The target is the Rieske (2Fe-2S) protein of Sphingomonas vulcanisoli.

Target sequence: MSNAFQEAWISVAAVGDVIEEKPTVAKVDEAEIAIFKIDGEYFAISNVCTHVWAPLSRGRRDGFVIACPLHWGLFDIRDGSCQGGPVDVDLASYDVRVVDERIEVRLRN

Starting minibinder sequence: RRERIFRLFREFFKEKGVEDEDDMLDYIRANASNRAFYLEIYNFVKRRLGGEELSLMEFENYFIDFMEELEARR

A model of the two together, with the target as the first chain:
């Protein structure tokens, strides 16, 4: 049972396409994922704000904090946790790795 | 389609008594934390598109574009 539920790593972007200035958005099954490159490291969180469902990729980033473009709710890019504003539900966050110049994410676990 | 949707955004605010674009931006910012505000605008626009599909995500991208245009005209 537990082995059957371990999700595979999914290739979502070329490393060269993910830049520090703006997140890359990938659609994986039903999830829309924002992939951030910060100080040479990669992070993946849901691109859908939990308050008003706005695309977080359109928001302002300051360090590890992304602000919703519609209501300025704040989330930590590293783990999806609420950091302020009118948000009270954390974003989904995803494990990320680099294999063969590709960014891979794992949707569960 | 964009210009039609932007015209509908302006009509929404006009019905609220907000015609000046600087006042529109202030009105949006004053209501930004209210989920129902965005849903009200979304439904207003959907009802006036004559059956055209408009997903919530598409609406939000248009609305972000609209806000950016309001800011750029100042």
């Amino acid at each position: 049972m537990s082995n059957a539920f371990q999700e595979a790593w999914i290739s979502v972007a070329a490393v060269g396409d993910v830049i520090e200035e703006k997140p890359t958005v990938a659609k994986v099954d039903e999830a829309e994922i924002a992939i951030f490159k910060i100080d040479g490291e990669y992070f993946a969180i849901s691109n859908v704000c939990t308050h008003v469902w706005a695309p977080l990729s359109r928001g302002r980033r300051d360090g590890f904090v992304i602000a919703c473009p519609l209501h300025w709710g704040l989330f930590d890019i590293r783990d999806g946790s609420c950091q302020g504003g009118p948000v009270d539900v954390d974003l989904a966050s995803y494990d990320v790795r680099v294999v063969d110049e590709r960014i891979e994410v794992r949707l569960r676990n | 389609r964009r210009e039609r949707i932007f015209r509908l955004f302006r009509e929404f605010f006009k019905e609220k008594g907000v015609e000046d674009e600087d006042d529109m931006l202030d009105y949006i910012r004053a209501n930004a934390s209210n989920r129902a505000f965005y849903l009200e605008i979304y439904n207003f626009v959907k009802r006036r598109l004559g059956g055209e599909e408009l997903s919530l995500m598409e609406f939000e991208n248009y609305f972000i574009d609209f806000m950016e245009e309001l800011e750029a005209r100042r």

All structures and binding effects described here are computed estimates, which only experiments could confirm.

## Mutant 1: L39E

Problem: How does predicted binding shift, if at all, with L39E?

Solution: It barely shifts. The substitution puts a negative charge in place of a hydrophobic side chain in the binder's third helix. Neither version has a reliable placement on the target, so contacts cannot be compared. The starting sequence remains the best design so far.

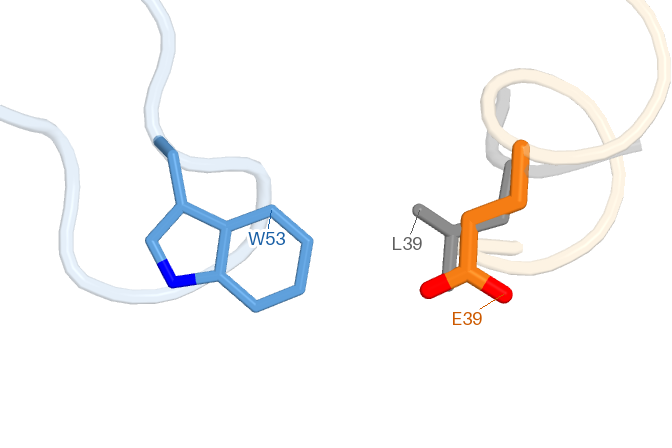
L39E near target Trp53, with the old side chain gray, the new one orange and target residues blue. The close-ups each come from a single predicted structure, whose polar contacts are dashed; the text follows the consensus of the predictions, so the two can differ.

## Mutant 2: L39W and M57Y

Problem: Might the mutant with L39W and M57Y be expected to bind more poorly?

Solution: No; binding should be similar. Aromatic rings in the third and fourth helices offer more surface for packing, but the binder's position stays uncertain. Neither substitution is kept.

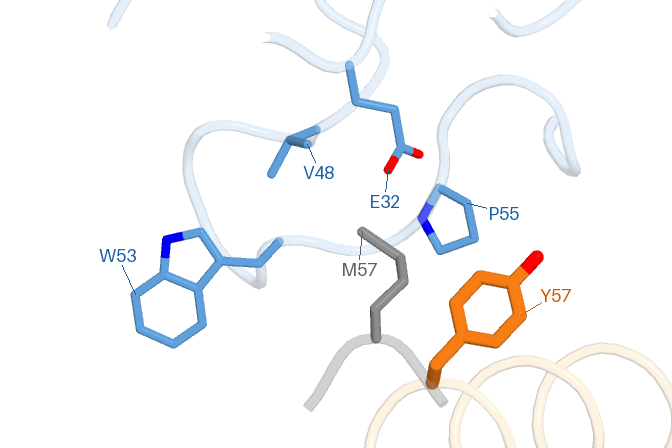
M57Y with target Glu32, Val48, Trp53 and Pro55.

## Mutant 3: A32K and F63I

Problem: Is the mutant with A32K and F63I predicted to bind more tightly or more loosely than the best design so far?

Solution: More loosely. A small loop residue becomes long and charged, and the fourth helix loses an aromatic ring. Without a dependable model of the complex, neither substitution can be singled out.

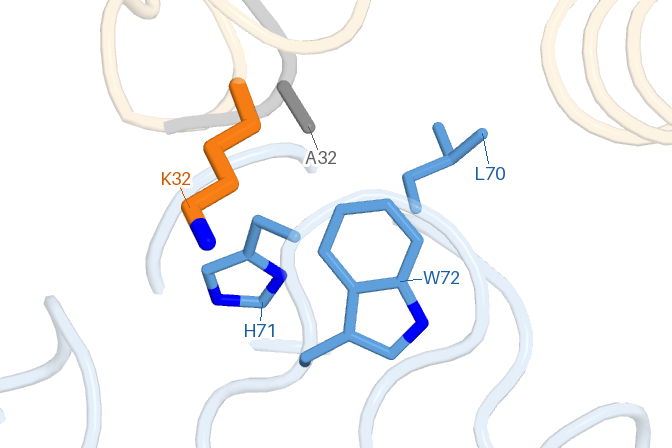
A32K with target Leu70, His71 and Trp72.

## Mutant 4: E60K and D65R

Problem: With E60K and D65R, is the binder expected to hold the target as well as before?

Solution: No, it should hold on less well. Both substitutions turn negative charges positive on the fourth helix. That could be an electrostatic mismatch, but there are no trustworthy contacts to check.

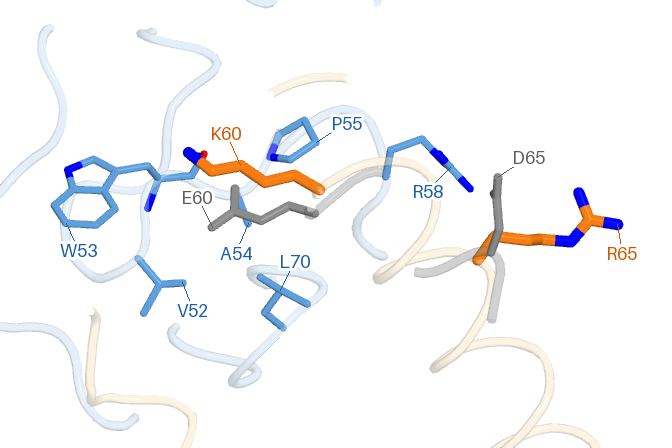
E60K and D65R with target Val52, Trp53, Ala54, Pro55, Arg58 and Leu70.

## Mutant 5: R35Y

Problem: How would modelled binding shift if the binder took on R35Y?

Solution: It would likely weaken. The third helix trades a flexible, positively charged hydrogen-bond donor for a stiffer, neutral ring. The arginine seems preferable, though the uncertain placement hides why.

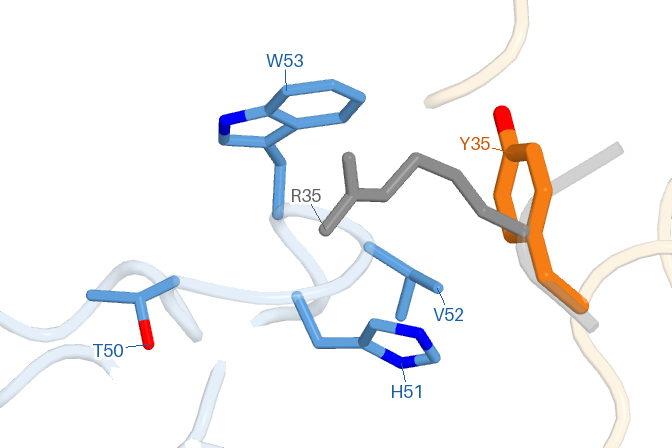
R35Y with target Thr50, His51, Val52 and Trp53.

## Mutant 6: R29Q and F63R

Problem: Do R29Q and F63R together favour or disfavour predicted binding?

Solution: They disfavour it. The second helix loses a charge, while the fourth gains one in place of a hydrophobic ring. Both mutants that replace binder Phe63 fare worse, but each carries another substitution and neither docks convincingly, so the cause is unresolved.

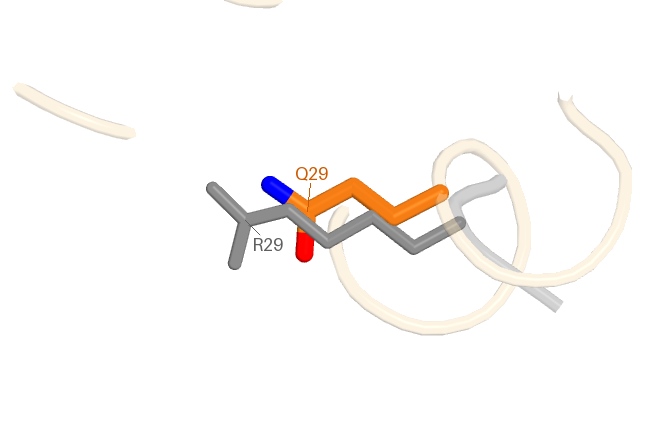
R29Q, with the old binder laid onto the new pose and no target residue near enough to draw.

## Mutant 7: Y38V and L56M

Problem: What shift in binding, if any, is computed for Y38V with L56M?

Solution: Essentially none. A ring in the third helix shrinks to a branched side chain, and a leucine in the fourth becomes a more flexible methionine. The starting design is retained. With no settled interface, a tie says little about whether these positions matter.

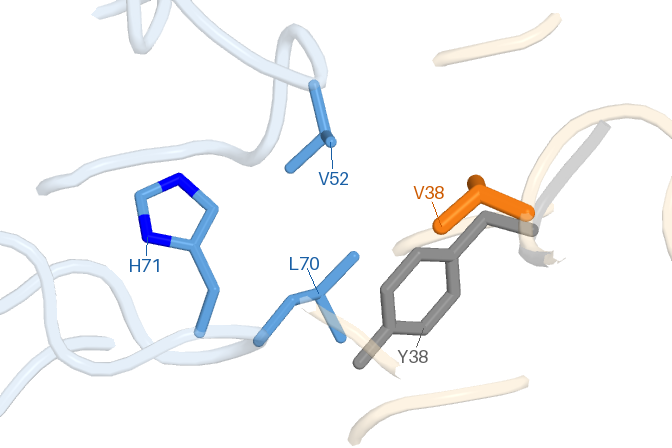
Y38V with target Val52, Leu70 and His71.

## Mutant 8: I64F and E68Y

Problem: Might I64F with E68Y be expected to give poorer binding?

Solution: Yes, poorer binding is expected. The fourth helix gains bulky rings a turn apart and loses a negative charge. The complex remains too uncertain for contacts to explain the decline.

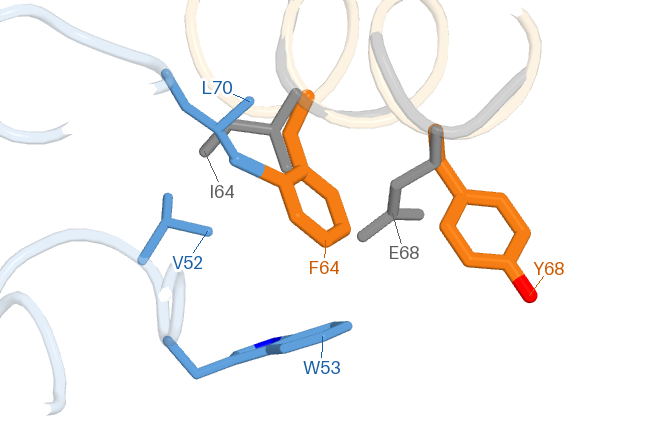
I64F and E68Y with target Val52, Trp53 and Leu70, the old binder laid onto the new pose.

## Mutant 9: R29Y and M67K

Problem: Relative to the best design so far, is the mutant with R29Y and M67K a tighter or looser binder in the predictions?

Solution: Much tighter, and both substitutions are carried forward. The binder now has a credible position on the target. Tyr29, in its second helix, rests against target Trp72, while Lys67, in its fourth, lies against target Leu70. Aromatic rings pair well, and lysine's hydrocarbon stem can cover a leucine while its charge stays in water. Either or both could account for the gain.

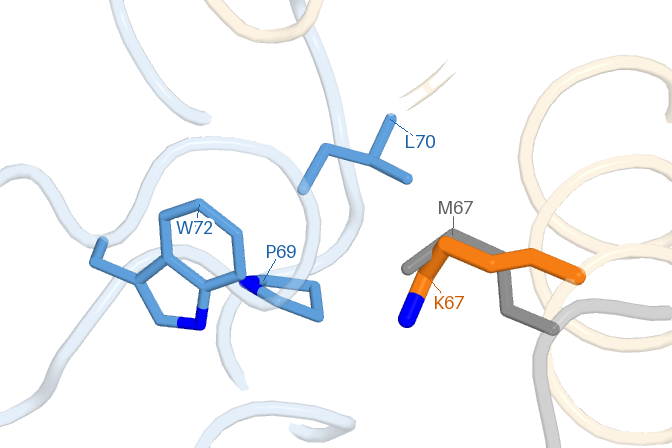
M67K with target Pro69, Leu70 and Trp72.

## Mutant 10: E60L

Problem: Is the E60L mutant predicted to hold the target as well as before?

Solution: Yes, and far better, so it becomes the best design so far. Glu60, in the binder's fourth helix, lies against target Trp53 and Ala54; leucine keeps only the Trp53 contact. The gain probably comes from better-matched chemistry, since a carboxylate is costly to shield from water against a nonpolar surface that suits leucine.

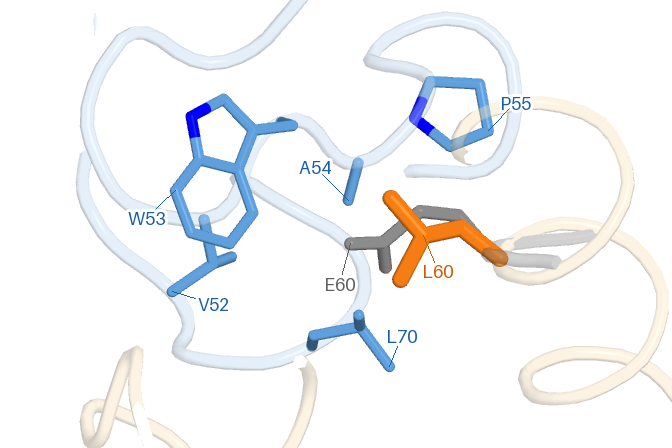
E60L with target Val52, Trp53, Ala54, Pro55 and Leu70.

## Mutant 11: I64T

Problem: How would computed binding respond to I64T?

Solution: It would weaken sharply. From the binder's fourth helix, Ile64 touches target Pro55, Arg58, Pro69 and Leu70. The smaller, more polar threonine loses Pro55 and Leu70, probably leaving a hydrophobic hollow underfilled. New contacts from binder Met57, Leu60 and Asn61, to target Glu32, Ala54 and Pro55 respectively, do not compensate.

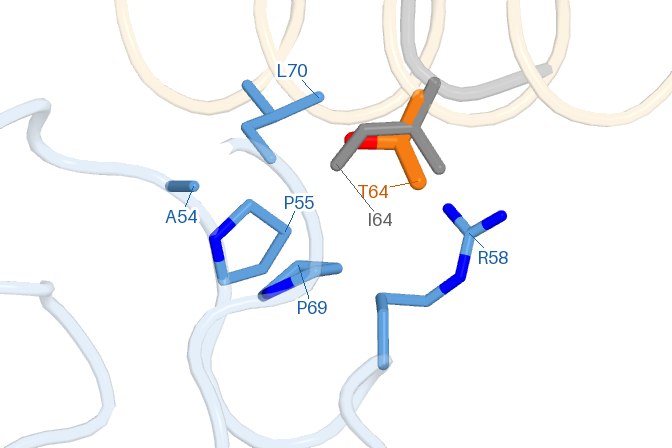
I64T with target Ala54, Pro55, Arg58, Pro69 and Leu70.

## Mutant 12: L56P and D65F

Problem: Does combining L56P and D65F favour or disfavour modelled binding?

Solution: It strongly disfavours it. In the binder's fourth helix, Leu56 leans on target Trp53, whereas proline makes no lasting contact and may distort the helix. Binder Asp65 forms a salt bridge with target Arg58, which phenylalanine can only lie against. Either loss could be responsible.

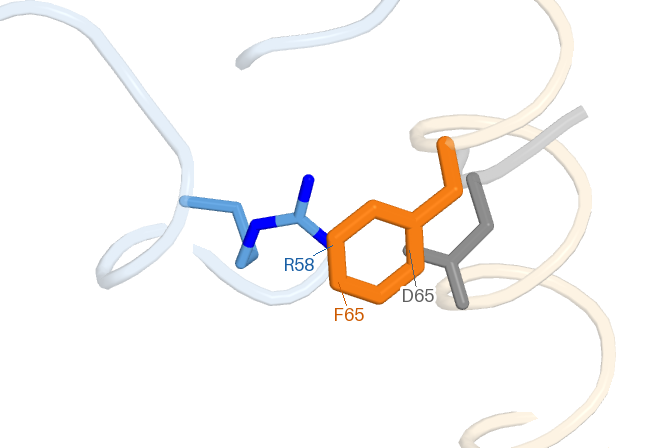
D65F with target Arg58.

## Mutant 13: A32Y

Problem: Which way, if at all, does predicted binding move with A32Y?

Solution: Downward. Alanine and tyrosine in this binder loop both touch target His71 and Trp72, so the contacts alone do not explain it. The ring finds no new partner and may crowd a spot suited to a methyl group.

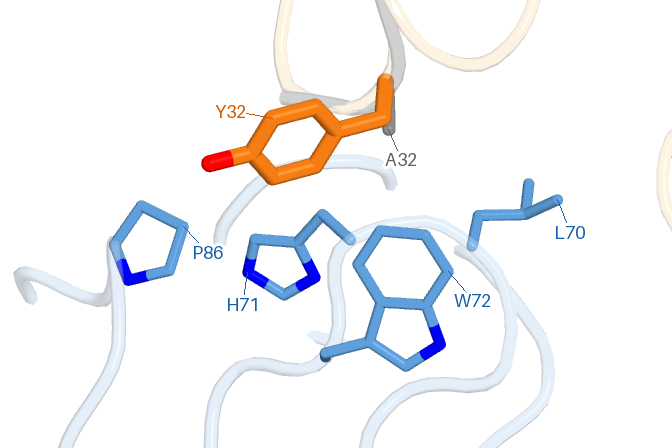
A32Y with target Leu70, His71, Trp72 and Pro86.

## Mutant 14: M24I and L60F

Problem: Should the mutant with M24I and L60F be expected to bind more poorly?

Solution: Yes, it should. Binder position 24, in the second helix, has no persistent target contact either way. Phe60 keeps leucine's contact with target Trp53 and also reaches Ala54, Pro55 and Leu70. Touching more need not mean fitting better: the ring may be too bulky, or M24I may disturb the binder's own packing.

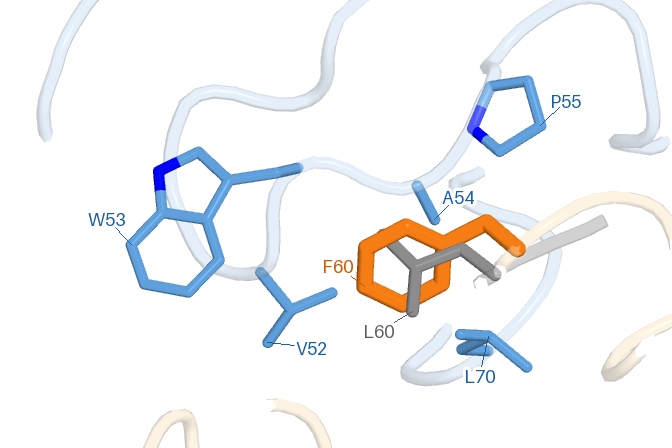
L60F with target Val52, Trp53, Ala54, Pro55 and Leu70.

## Mutant 15: R35H

Problem: Is R35H predicted to bind more tightly or more loosely than the best design so far?

Solution: Far more loosely. Binder Arg35 hydrogen-bonds to both the backbone and side chain of target His51, and packs against His51 and Trp53. Histidine keeps the packing and backbone bond and adds target Val52, but loses the side-chain bond. Arginine's reach and multiple donors probably matter, which also fits the decline with R35Y.

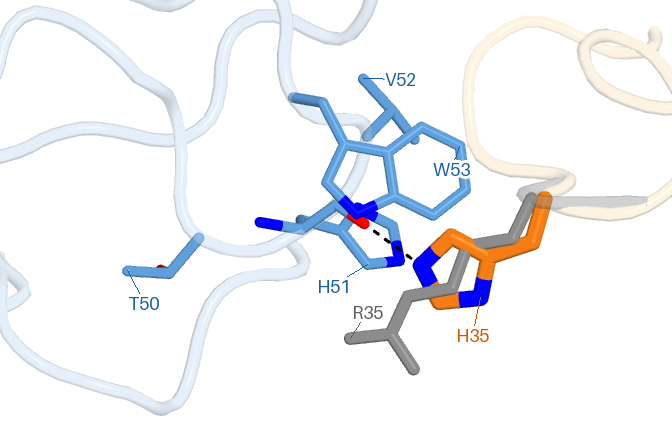
R35H with target Thr50, His51, Val52 and Trp53.

## Mutant 16: F6L and A36G

Problem: With F6L and A36G, is the binder expected to hold on as well as before?

Solution: Yes, and even better; both substitutions are kept. These positions, in the first and third helices, make no steady target contact before or after. Elsewhere, binder Ser33 now packs against target His71, and binder Met57 against target Glu32. The smaller residues may let the binder settle differently, though their separate roles are unknown.

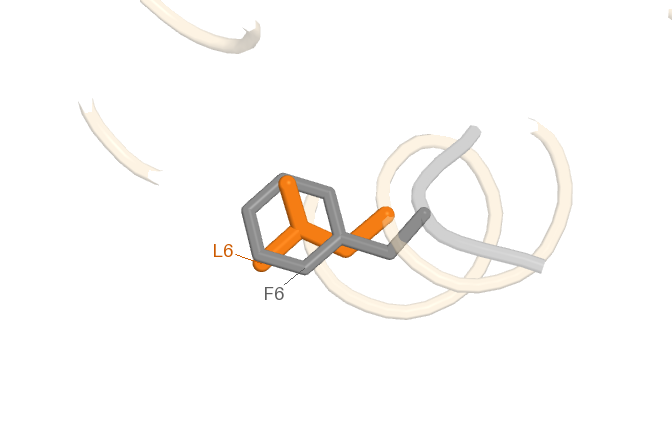
F6L, with no target residue close enough to be drawn.

## Mutant 17: L60I

Problem: How would predicted binding shift if the binder took on L60I?

Solution: It would weaken greatly. Isoleucine leaves target Trp53 and touches Ala54 and Leu70 instead. The binder also loses the Arg35 hydrogen bond to the side chain of target His51, along with the contacts just gained by Ser33 and Met57. Isoleucine matches leucine in size but branches nearer the backbone, so shape appears to matter alongside hydrophobicity.

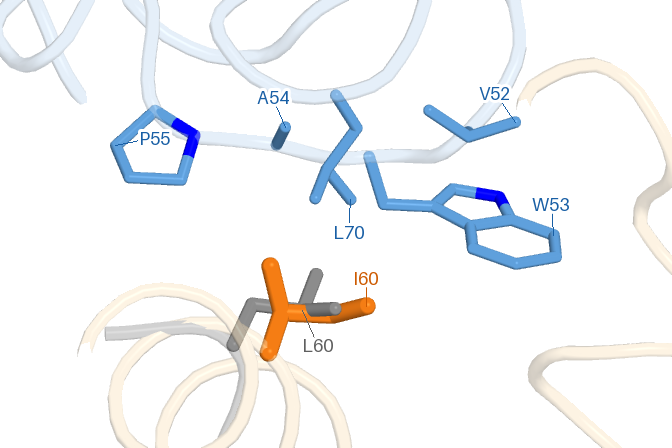
L60I with target Val52, Trp53, Ala54, Pro55 and Leu70.

## Mutant 18: A32V and E68R

Problem: Do A32V and E68R together favour or disfavour computed binding?

Solution: They disfavour it heavily. Binder Val32 keeps alanine's contact with target His71 but loses Trp72. In the fourth helix, Glu68 forms a salt bridge with target Arg58; its replacement hydrogen-bonds to that residue's backbone but brings like charges together. Binder Ser33 and Lys67 also lose their packing on target His71 and Leu70, respectively. Repulsion and a poorer loop fit may both contribute.

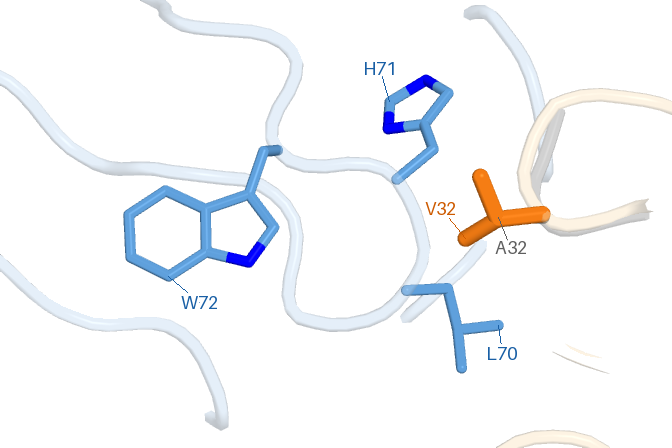
A32V with target Leu70, His71 and Trp72.

## What the target wants from a binder

The best design overall is mutant 16, carrying F6L, R29Y, A36G, E60L and M67K. It has a confidently modelled interface and is predicted to bind far better than the start.

Final sequence: RRERILRLFREFFKEKGVEDEDDMLDYIYANASNRGFYLEIYNFVKRRLGGEELSLMEFLNYFIDFKEELEARR

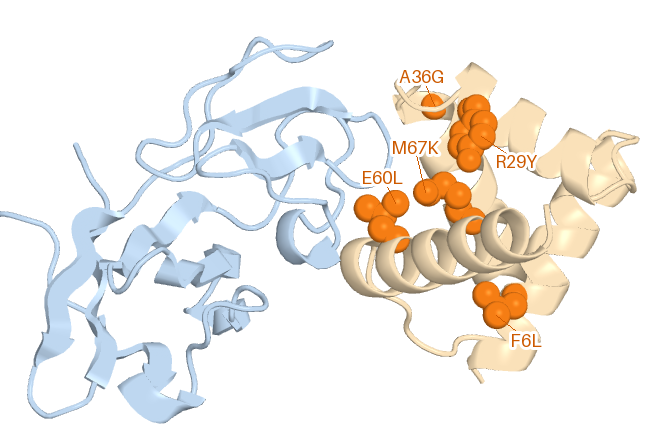
The final complex, with the target pale blue, the binder pale orange and side chains that differ from the start shown as orange spheres.

The predictions favour well-fitted nonpolar side chains over the target's hydrophobic loops. Binder Leu39, Leu56 and Leu60 gather on target Trp53, while Ile64 spans Pro55, Arg58, Pro69 and Leu70. Leu60 and Ile64 have the clearest support from single substitutions. Around them, binder Tyr38 covers target Val52 and Leu70, Lys67 meets Leu70, and Met57 meets Glu32 and Pro55.

At target His71 and Trp72, the models favour a small residue at binder position 32, with the ring of Tyr29 also against Trp72. Target His51 takes hydrogen bonds from binder Arg35 and the backbone of Ser33. Target Arg58 appears to want acidic and polar partners: salt bridges from binder Asp65 and Glu68, and hydrogen bonds from Asn61.

The predictions argue against charge or isoleucine at binder position 60, threonine at 64, and rings at 32 or 35. Less certainly, since these come only in combination, they discourage phenylalanine at 60, proline at 56 and replacing the acids that face target Arg58.